Target, the bacterial peptide methionine sulfoxide reductase MsrA: MEQAMFAGGCFWCMVTPFEELPGIHGIVSGYAGGTVENPTYEQVKTGITGHYEVVQITFDPQLFPYERLLELFWPQIDPTDDGGQFQDRGSQYRTAVFYYNDSQRQAAEASKEQVALSGRFEGPVVTEILPAPVFYRAEEYHQDYHKKNPKHYKEDREQSGRDTFISKHW

Starting design, a 67-residue minibinder: GLSDREVEELVRGVRTMPPRPYEARLDRMVRQGKITARQREELFKIYMEAPQRSDDEIRALMRRVLQ

Predicted starting complex, target first:
């Protein structure tokens, strides 16, 4: 079993691309990359803690290779946006791949180069490739929000413009 | 504290407002001095956990936070 960690803006939206796939054993919404230990949602939403909203994925690399996680990650984000993602503005909504080992780092950097060379985007790819810091699990009410309140989740996701962006660029 | 009308508006919003507008309302109430930052945190937790509760249960929880 390995861990992977991605920041792609709203961590409610970042769960669904990876769920219920063979070899994916867990997806947890959380916070990482800032200086506050054990942060709350309210602290992170200020934008001053340095934390990203992230998902941490537990996976079996023999059944689901890390490179395939990257293939699911990149279409979900605007990789040219350094101020947030879609409707969500602030440093907590910046994009990143947090690698746990050198093999993940090399794969992530190669995938970033492929995206930059793809011609899909008008600006430079600003998504960061960083060593994985301590992961902090977000509050239970954030976990699997799309299942807990599908109506409000759907309304929020529709208002965000994420799906329109994905369709336009992929 | 909040009036009964203001509490009912918070309760009604649980069903009628998506999370971003609901958060914006709570943030305005903090800026206006109507609720504290801690109360904001607890009210949002009630909002997020509400799908399993009746309006009467939500009202009771919110009144407890606002005491």
């Amino acid at each position: 079993m390995e861990q992977a960690m991605f920041a792609g803006g709203c961590f409610w939206c970042m769960v669904t691309p990876f769920e219920e796939l063979p070899g994916i054993h867990g997806i947890v919404s959380g916070y990482a990359g800032g200086t506050v230990e054990n942060p709350t949602y309210e602290q992170v939403k200020t934008g001053i803690t340095g934390h990203y909203e992230v998902v941490q994925i537990t996976f079996d690399p023999q059944l689901f290779p890390y490179e395939r996680l990257l293939e699911l990650f990149w279409p979900q984000i605007d990789p040219t946006d350094d101020g947030g993602q879609f409707q969500d503005r602030g440093s907590q909504y910046r994009t990143a791949v947090f690698y746990y080992n050198d093999s993940q780092r090399q794969a992530a950097e190669a995938s970033k180069e492929q995206v930059a060379l793809s011609g899909r985007f008008e600006g430079p790819v600003v998504t960061e490739i960083l060593p994985a810091p301590v992961f902090y699990r977000a509050e239970e009410y954030h976990q699997d929000y799309h299942k807990k309140n599908p109506k409000h989740y759907k309304e929020d996701r529709e208002q965000s413009g994420r799906d329109t962006f994905i369709s336009k660029h992929w | 504290g909040l009036s009964d009308r203001e509490v009912e508006e918070l309760v009604r919003g649980v069903r009628t407002m998506p999370p971003r507008p609901y958060e914006a309302r709570l943030d305005r109430m903090v800026r206006q001095g109507k609720i504290t930052a801690r109360q904001r945190e607890e009210l949002f937790k009630i909002y997020m956990e509400a799908p399993q509760r009746s309006d009467d249960e939500i009202r009771a929880l919110m009144r407890r936070v606002l005491q």

The site on MsrA combines aromatic residues (Trp12, Tyr41, Tyr141, Tyr145 and His152) with charged ones (Glu42, Lys45, Asp88, Glu155 and Asp156). Most sit in helices, while Asp88 and its neighbor Gln87 lie in a loop. The binder meets them with its second and third helices, the end of its first, and the loop that follows that first helix. Every structure and binding outcome here comes from computer prediction, not from measurement.

## Variant 1: positions 20 and 49

On the matter of arginine 20 to lysine with glutamate 49 to aspartate, predicted binding suffers badly. In the starting design, Arg20 in the binder's second helix forms salt bridges with the target's Asp88 and Asp156, while Glu49 in the third only grazes the target's Tyr141.

Both replacements keep their charge, yet the variant finds no reliable placement. Lysine may be unable to span the aspartates as arginine's broad tip does, but the paired change leaves the cause open.

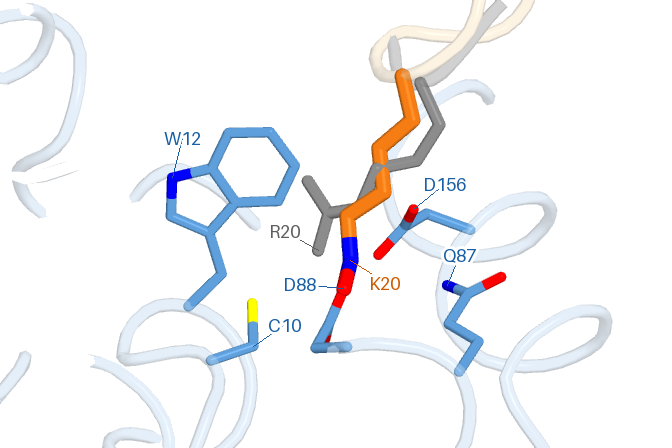
Arginine 20 to lysine near the target's Trp12, Asp88 and Asp156, with the old side chain gray, the new one orange and target residues blue. In every panel, a dashed line is a polar contact in that particular model; some don't hold up in repeat predictions, and the text doesn't count them.

## Variant 2: position 15

All told, the arginine 15 to tryptophan variant is predicted to bind the target much more weakly. At the end of the binder's first helix, either side chain merely brushes the target's Lys151 and His152. The contacts do not explain so large a drop.

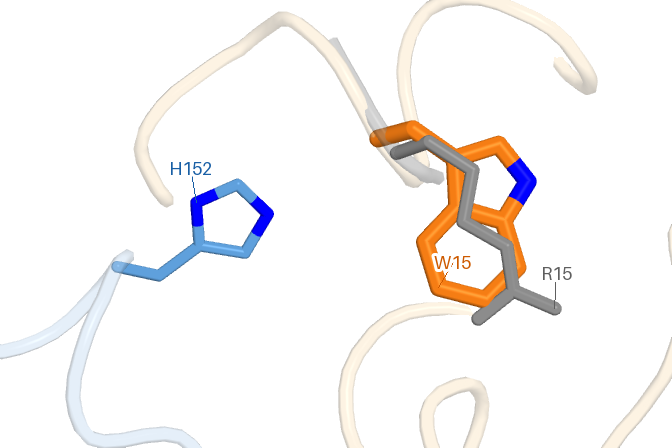
Arginine 15 to tryptophan beside the target's His152.

## Variant 3: positions 19 and 20

Under proline 19 to arginine and arginine 20 to histidine, the modelled interface becomes far weaker. The binder's Pro19, at the start of the second helix, had nestled among the target's Trp12, Tyr145, His152 and Asp156, with Arg20 bridging the aspartates next door.

The variant has no dependable bound position. A long, charged chain may fit poorly where a compact ring sat, and histidine is short and usually neutral. Either could be responsible.

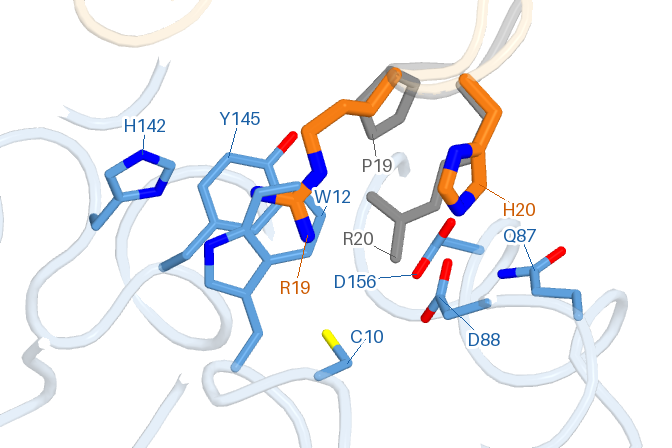
Proline 19 to arginine and arginine 20 to histidine, laid onto the earlier design's pose near the target's Trp12, Asp88, Tyr145 and Asp156.

## Variant 4: positions 14 and 37

Computed against the running best, valine 14 to threonine with alanine 37 to phenylalanine comes out positive for binding. In the binder's third helix, Ala37 had no consistent contact, whereas Phe37 reaches the target's Glu42 and rests against it.

In the first helix, Thr14 gives up valine's backbone hydrogen bond to the target's His152. The binder's Met17 loses its bond there too, and Arg15 gains one. The binder's Arg40 now leans on the target's Glu42, and its Glu41 hydrogen-bonds to the target's Thr40. The added packing is a plausible source of the gain, though neither replacement is tested alone. Both carry forward in the new running best.

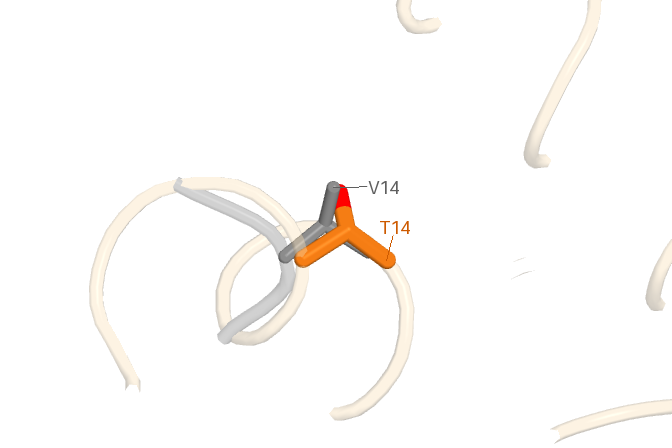
Valine 14 to threonine, with no target residue close enough to be drawn.

## Variant 5: positions 15 and 37

With arginine 15 to aspartate and phenylalanine 37 to tyrosine introduced, predicted affinity holds about steady. The binder's Asp15 keeps the backbone bond to the target's His152 and adds both a backbone bond and a salt bridge to Lys151. Tyr37 still lies against the target's Glu42 and now hydrogen-bonds to its backbone.

Meanwhile, the binder's Pro19 loses the target's Tyr145, and its Glu41 loses the target's Thr40. Gains and losses may cancel, and neither replacement is kept.

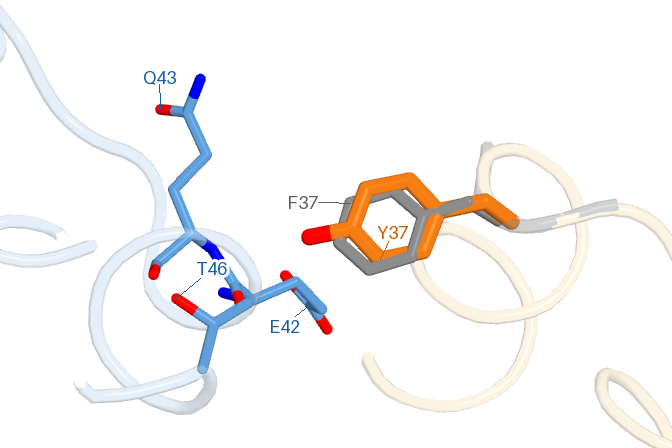
Phenylalanine 37 to tyrosine near the target's Glu42, Gln43 and Thr46.

## Variant 6: positions 9 and 23

If the binder takes on glutamate 9 to leucine and glutamate 23 to aspartate, its predicted engagement with the target is severely impaired. Position 9, in the first helix, has no lasting target contact either way. Glu23, in the second, had hydrogen-bonded to the target's Tyr41 and lain against both Tyr41 and Lys45.

The shorter Asp23 keeps the hydrogen bond and gains a salt bridge to the target's Lys45, but loses the packing. Glutamate's extra carbon may matter, although Leu9 could also affect the binder's own fold.

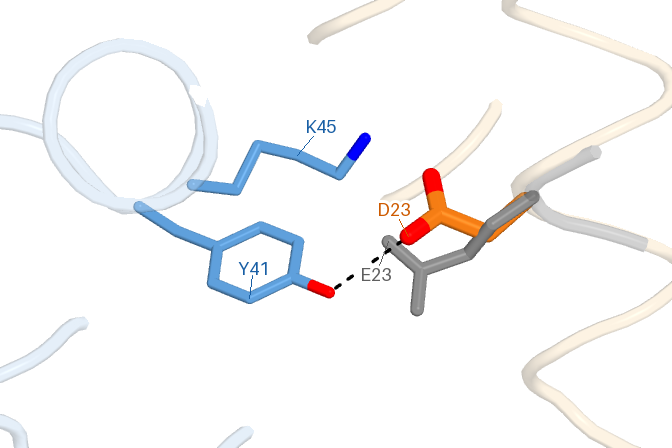
Glutamate 23 to aspartate beside the target's Tyr41 and Lys45.

## Variant 7: position 41

On the matter of glutamate 41 to alanine, predicted binding improves. The binder's Glu41, in the third helix, had hydrogen-bonded to the target's Thr40, but it also held a negative charge close to the target's Glu42.

Alanine gives up the bond and removes the charge while still touching Glu42. Relieving the repulsion appears to be worth more than the hydrogen bond. Ala41 joins Thr14 and Phe37 in the running best.

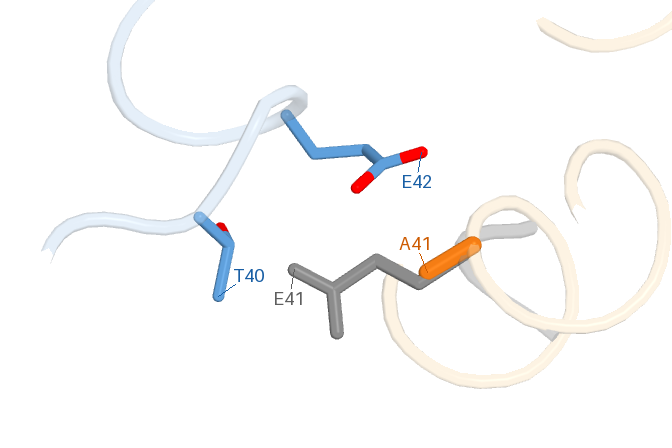
Glutamate 41 to alanine beside the target's Thr40 and Glu42.

## Variant 8: position 20

All told, the arginine 20 to glutamine variant is expected to bind the target more weakly. The binder's Gln20 hydrogen-bonds to the target's Asp88 and settles against Gln87, but no longer engages Asp156. A neutral amide seems only a partial substitute for arginine's salt bridges in this acidic spot.

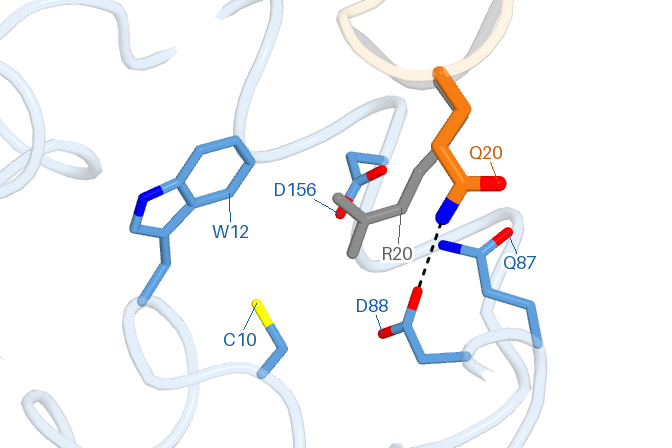
Arginine 20 to glutamine near the target's Gln87, Asp88 and Asp156.

## Variant 9: positions 44 and 49

Under phenylalanine 44 to tyrosine and glutamate 49 to isoleucine, both in the binder's third helix, the modelled interface becomes weaker. Tyr44 keeps phenylalanine's contacts with the target's Tyr41 and Tyr141 and also reaches His142. Ile49 only skims Tyr141, which Glu49 packs against in the running best.

The new hydroxyl may be awkward to bury, or the lost packing may be the cost. This variant cannot separate the two.

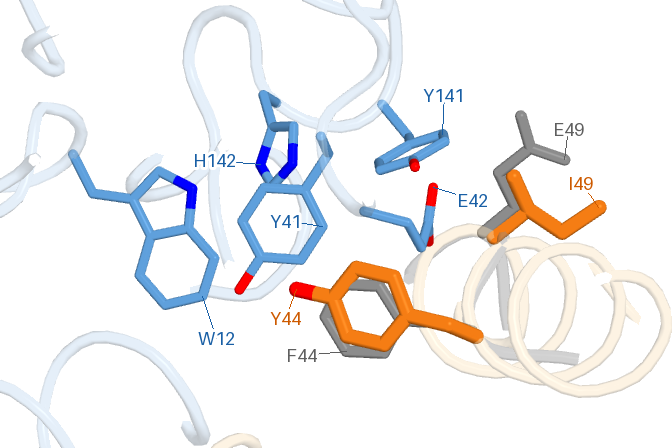
Phenylalanine 44 to tyrosine and glutamate 49 to isoleucine near the target's Tyr41, Tyr141 and His142.

## Variant 10: position 18

Computed against the running best, proline 18 to asparagine is negative for binding. Pro18, in the binder's loop, had rested on the target's Glu155. Asn18 makes only glancing contact with the target's His152, Glu155 and Gln159, and the binder's Pro19 loses its packing on His152. Proline's rigidity probably helps hold this stretch in place.

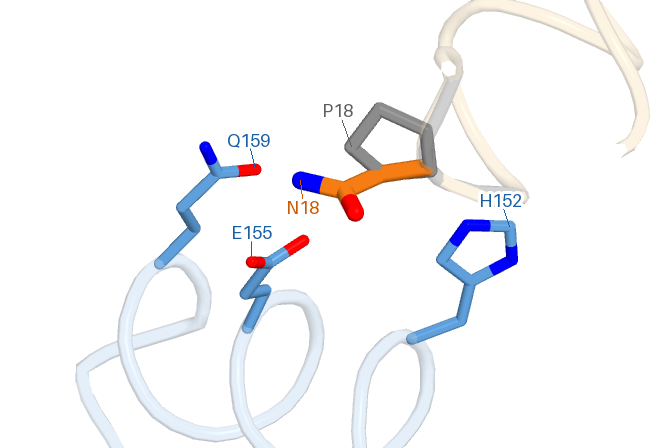
Proline 18 to asparagine near the target's His152, Glu155 and Gln159.

## Variant 11: position 48

With methionine 48 to tyrosine introduced, predicted affinity falls sharply. Met48, in the binder's third helix, had tucked among the target's Trp12, Tyr141 and Tyr145, and the variant has no convincing docked arrangement. A flexible, nonpolar chain can mold itself to those rings, whereas a rigid, bulky tyrosine probably cannot.

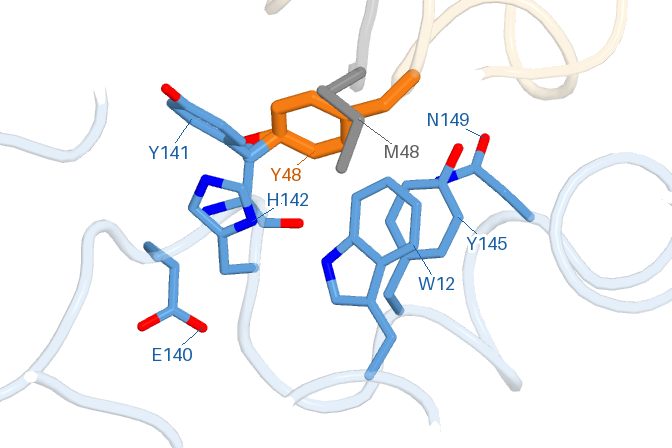
Methionine 48 to tyrosine among the target's Trp12, Tyr141 and Tyr145.

## Variant 12: position 20

If the binder takes on arginine 20 to methionine, its engagement with the target is expected to be badly impaired. Met20 lies against the target's Gln87 with no salt bridges, and the binder's Pro19 slips off the target's Asp156.

Methionine has length but offers the aspartates neither charge nor a hydrogen bond donor. That may be why it fares worse than glutamine, which still bonds to Asp88.

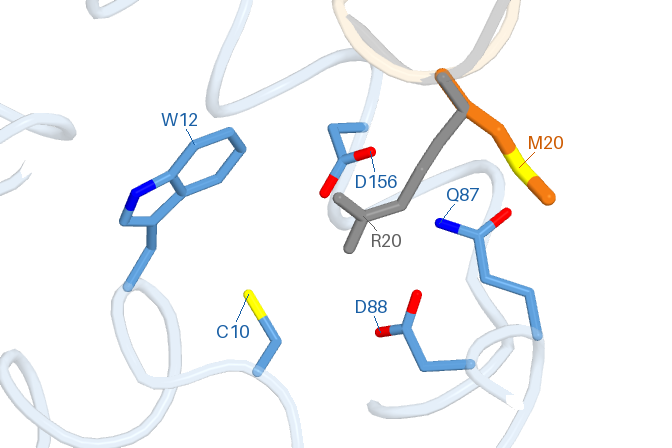
Arginine 20 to methionine near the target's Gln87, Asp88 and Asp156.

## Variant 13: positions 15 and 47

On the matter of arginine 15 to tyrosine with tyrosine 47 to phenylalanine, predicted binding suffers greatly. In the running best, the target's His152 hydrogen-bonds to both the backbone of the binder's Arg15 and its third-helix Tyr47, which also packs against it.

Neither new residue keeps a stable target contact, and the binder's Pro18, Pro19 and Glu49 each lose packing. The missing hydroxyl at 47 may contribute, but so may the ring at 15, where tryptophan alone was costly.

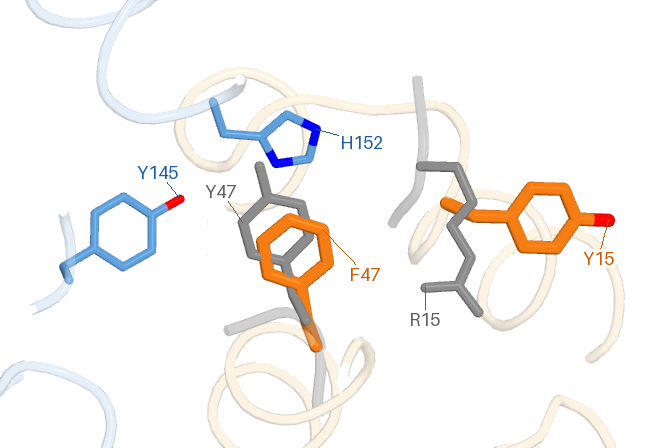
Arginine 15 to tyrosine and tyrosine 47 to phenylalanine near the target's Tyr145 and His152.

## Variant 14: positions 19 and 20

All told, the variant with proline 19 to threonine and arginine 20 to asparagine is predicted to bind far more weakly. The binder's Thr19 touches the target's Trp12 and hydrogen-bonds to Asp156, but loses proline's packing on Tyr145 and His152. Asn20 only brushes the target's Gln87, and the binder's Pro18 leaves the target's Glu155.

A new hydrogen bond seems poor compensation for losing both ring packing and salt bridges, though each replacement's share is unknown.

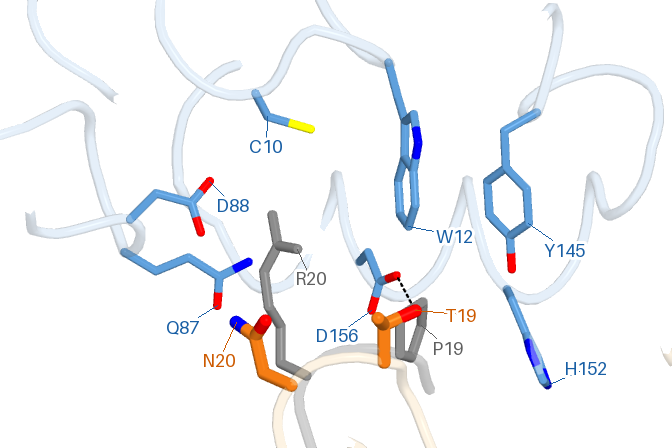
Proline 19 to threonine and arginine 20 to asparagine near the target's Trp12, Gln87, Asp88 and Asp156.

## Variant 15: positions 15 and 47

Under arginine 15 to glutamate and tyrosine 47 to leucine, the modelled interface becomes much weaker. The binder's Glu15 keeps the backbone bond to the target's His152, but Leu47 has no regular contact. The binder's prolines also loosen, Pro18 from the target's Glu155 and Pro19 from Asp156.

Both variants that remove Tyr47 show this loosening, so it may support the region. Both also change position 15, which keeps that reading tentative.

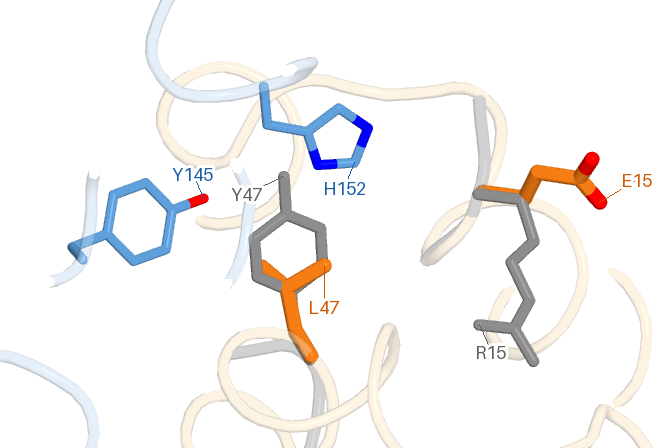
Arginine 15 to glutamate and tyrosine 47 to leucine near the target's Tyr145 and His152.

## Variant 16: position 15

Computed against the running best, arginine 15 to aspartate alone is essentially flat for binding, and it is not kept. Asp15 retains the backbone bond to the target's His152, which may be why reversing the charge matters so little.

The binder's Pro19 loses the target's Tyr145, and Tyr47 lets go of His152, while the backbones of Thr14 and Met17 gain bonds to that histidine. The binder apparently has more than one way to hold it.

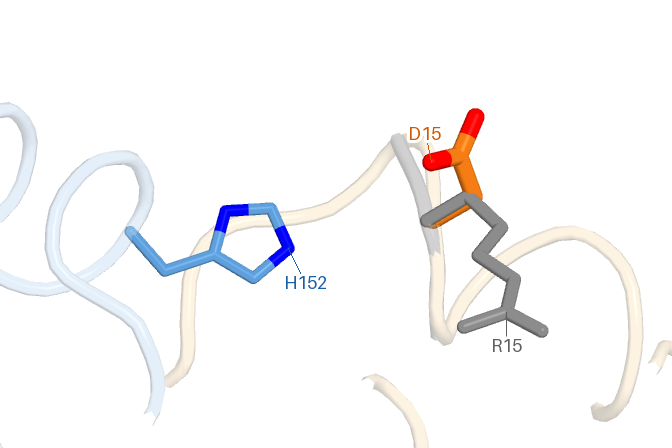
Arginine 15 to aspartate beside the target's His152.

## Variant 17: position 44

With phenylalanine 44 to isoleucine introduced, predicted affinity drops steeply. The binder's Phe44 had spanned the target's Tyr41 and Tyr141, but Ile44 reaches only Tyr41. Farther away, the binder's Pro19 loses the target's Tyr145, and Arg15 and Tyr47 lose their bonds to His152, though Thr14 gains one. Being hydrophobic seems insufficient here without the reach of a flat ring.

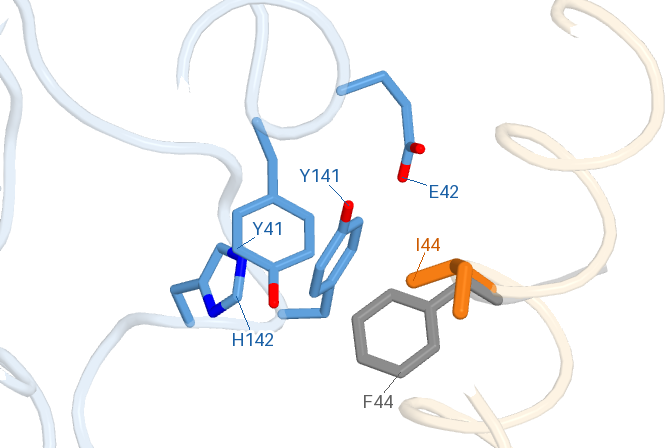
Phenylalanine 44 to isoleucine near the target's Tyr41 and Tyr141.

## Variant 18: positions 23 and 48

If the binder takes on glutamate 23 to aspartate and methionine 48 to phenylalanine, its predicted engagement is greatly impaired. Asp23 again keeps the bond to the target's Tyr41 and forms a salt bridge to the target's Lys45, without packing on Tyr41. Phe48 touches the same target rings as methionine did.

Elsewhere, the binder's Arg20 gains contact with the target's Gln87, but Arg15 loses the target's His152, Pro18 loses Glu155 and Pro19 loses Asp156. The bulkier ring may shift the binder, although Asp23 also appeared in an earlier variant that fared badly.

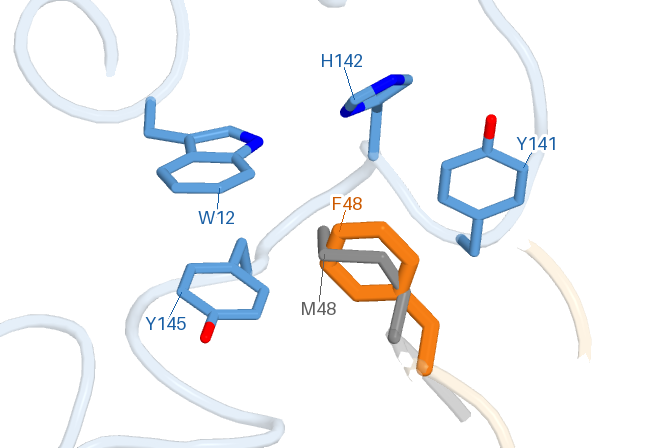
Methionine 48 to phenylalanine among the target's Trp12, Tyr141 and Tyr145.

## The overall best

The best design is variant 7, which carries valine 14 to threonine, alanine 37 to phenylalanine and glutamate 41 to alanine. It is predicted to bind far better than the starting design, with a confidently modelled interface.

Its sequence: GLSDREVEELVRGTRTMPPRPYEARLDRMVRQGKITFRQRAELFKIYMEAPQRSDDEIRALMRRVLQ

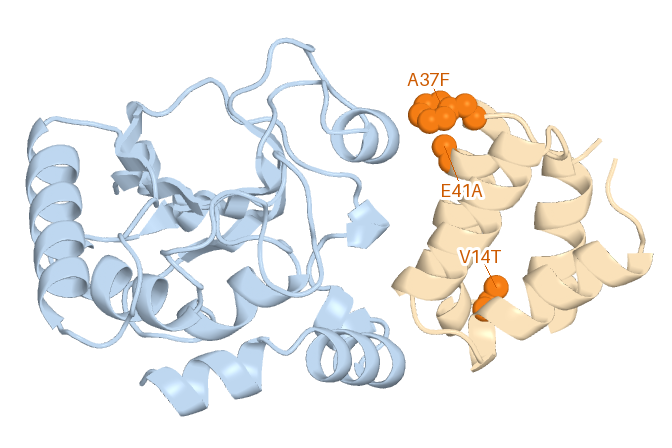
The whole final complex, with the target pale blue, the binder pale orange and the side chains that differ from the start as orange spheres.

## What this target wants

The predictions favor close nonpolar packing on the target's aromatic surface: a phenylalanine at binder position 44 spanning Tyr41 and Tyr141, a flexible methionine at 48 among Trp12, Tyr141 and Tyr145, and prolines at 18 and 19. They also favor arginine at 20, facing the target's Asp88 and Asp156. Beside the target's Glu42, they prefer a small neutral residue at 41 and accommodate a ring at 37.

The evidence for the binder's Pro19, Glu23, Tyr47 and Phe37 comes only from paired replacements, so those preferences are less certain. Position 15 binds the target's His152 through its backbone and accepts arginine or aspartate.

The predictions disfavor a negative charge at binder position 41, neutral residues at 20, isoleucine at 44, and bulky rings at 15 or 48. They also caution against valuing a hydrogen bond or salt bridge in isolation, since several variants gain one without improving, while Ala41 gives one up and comes out ahead.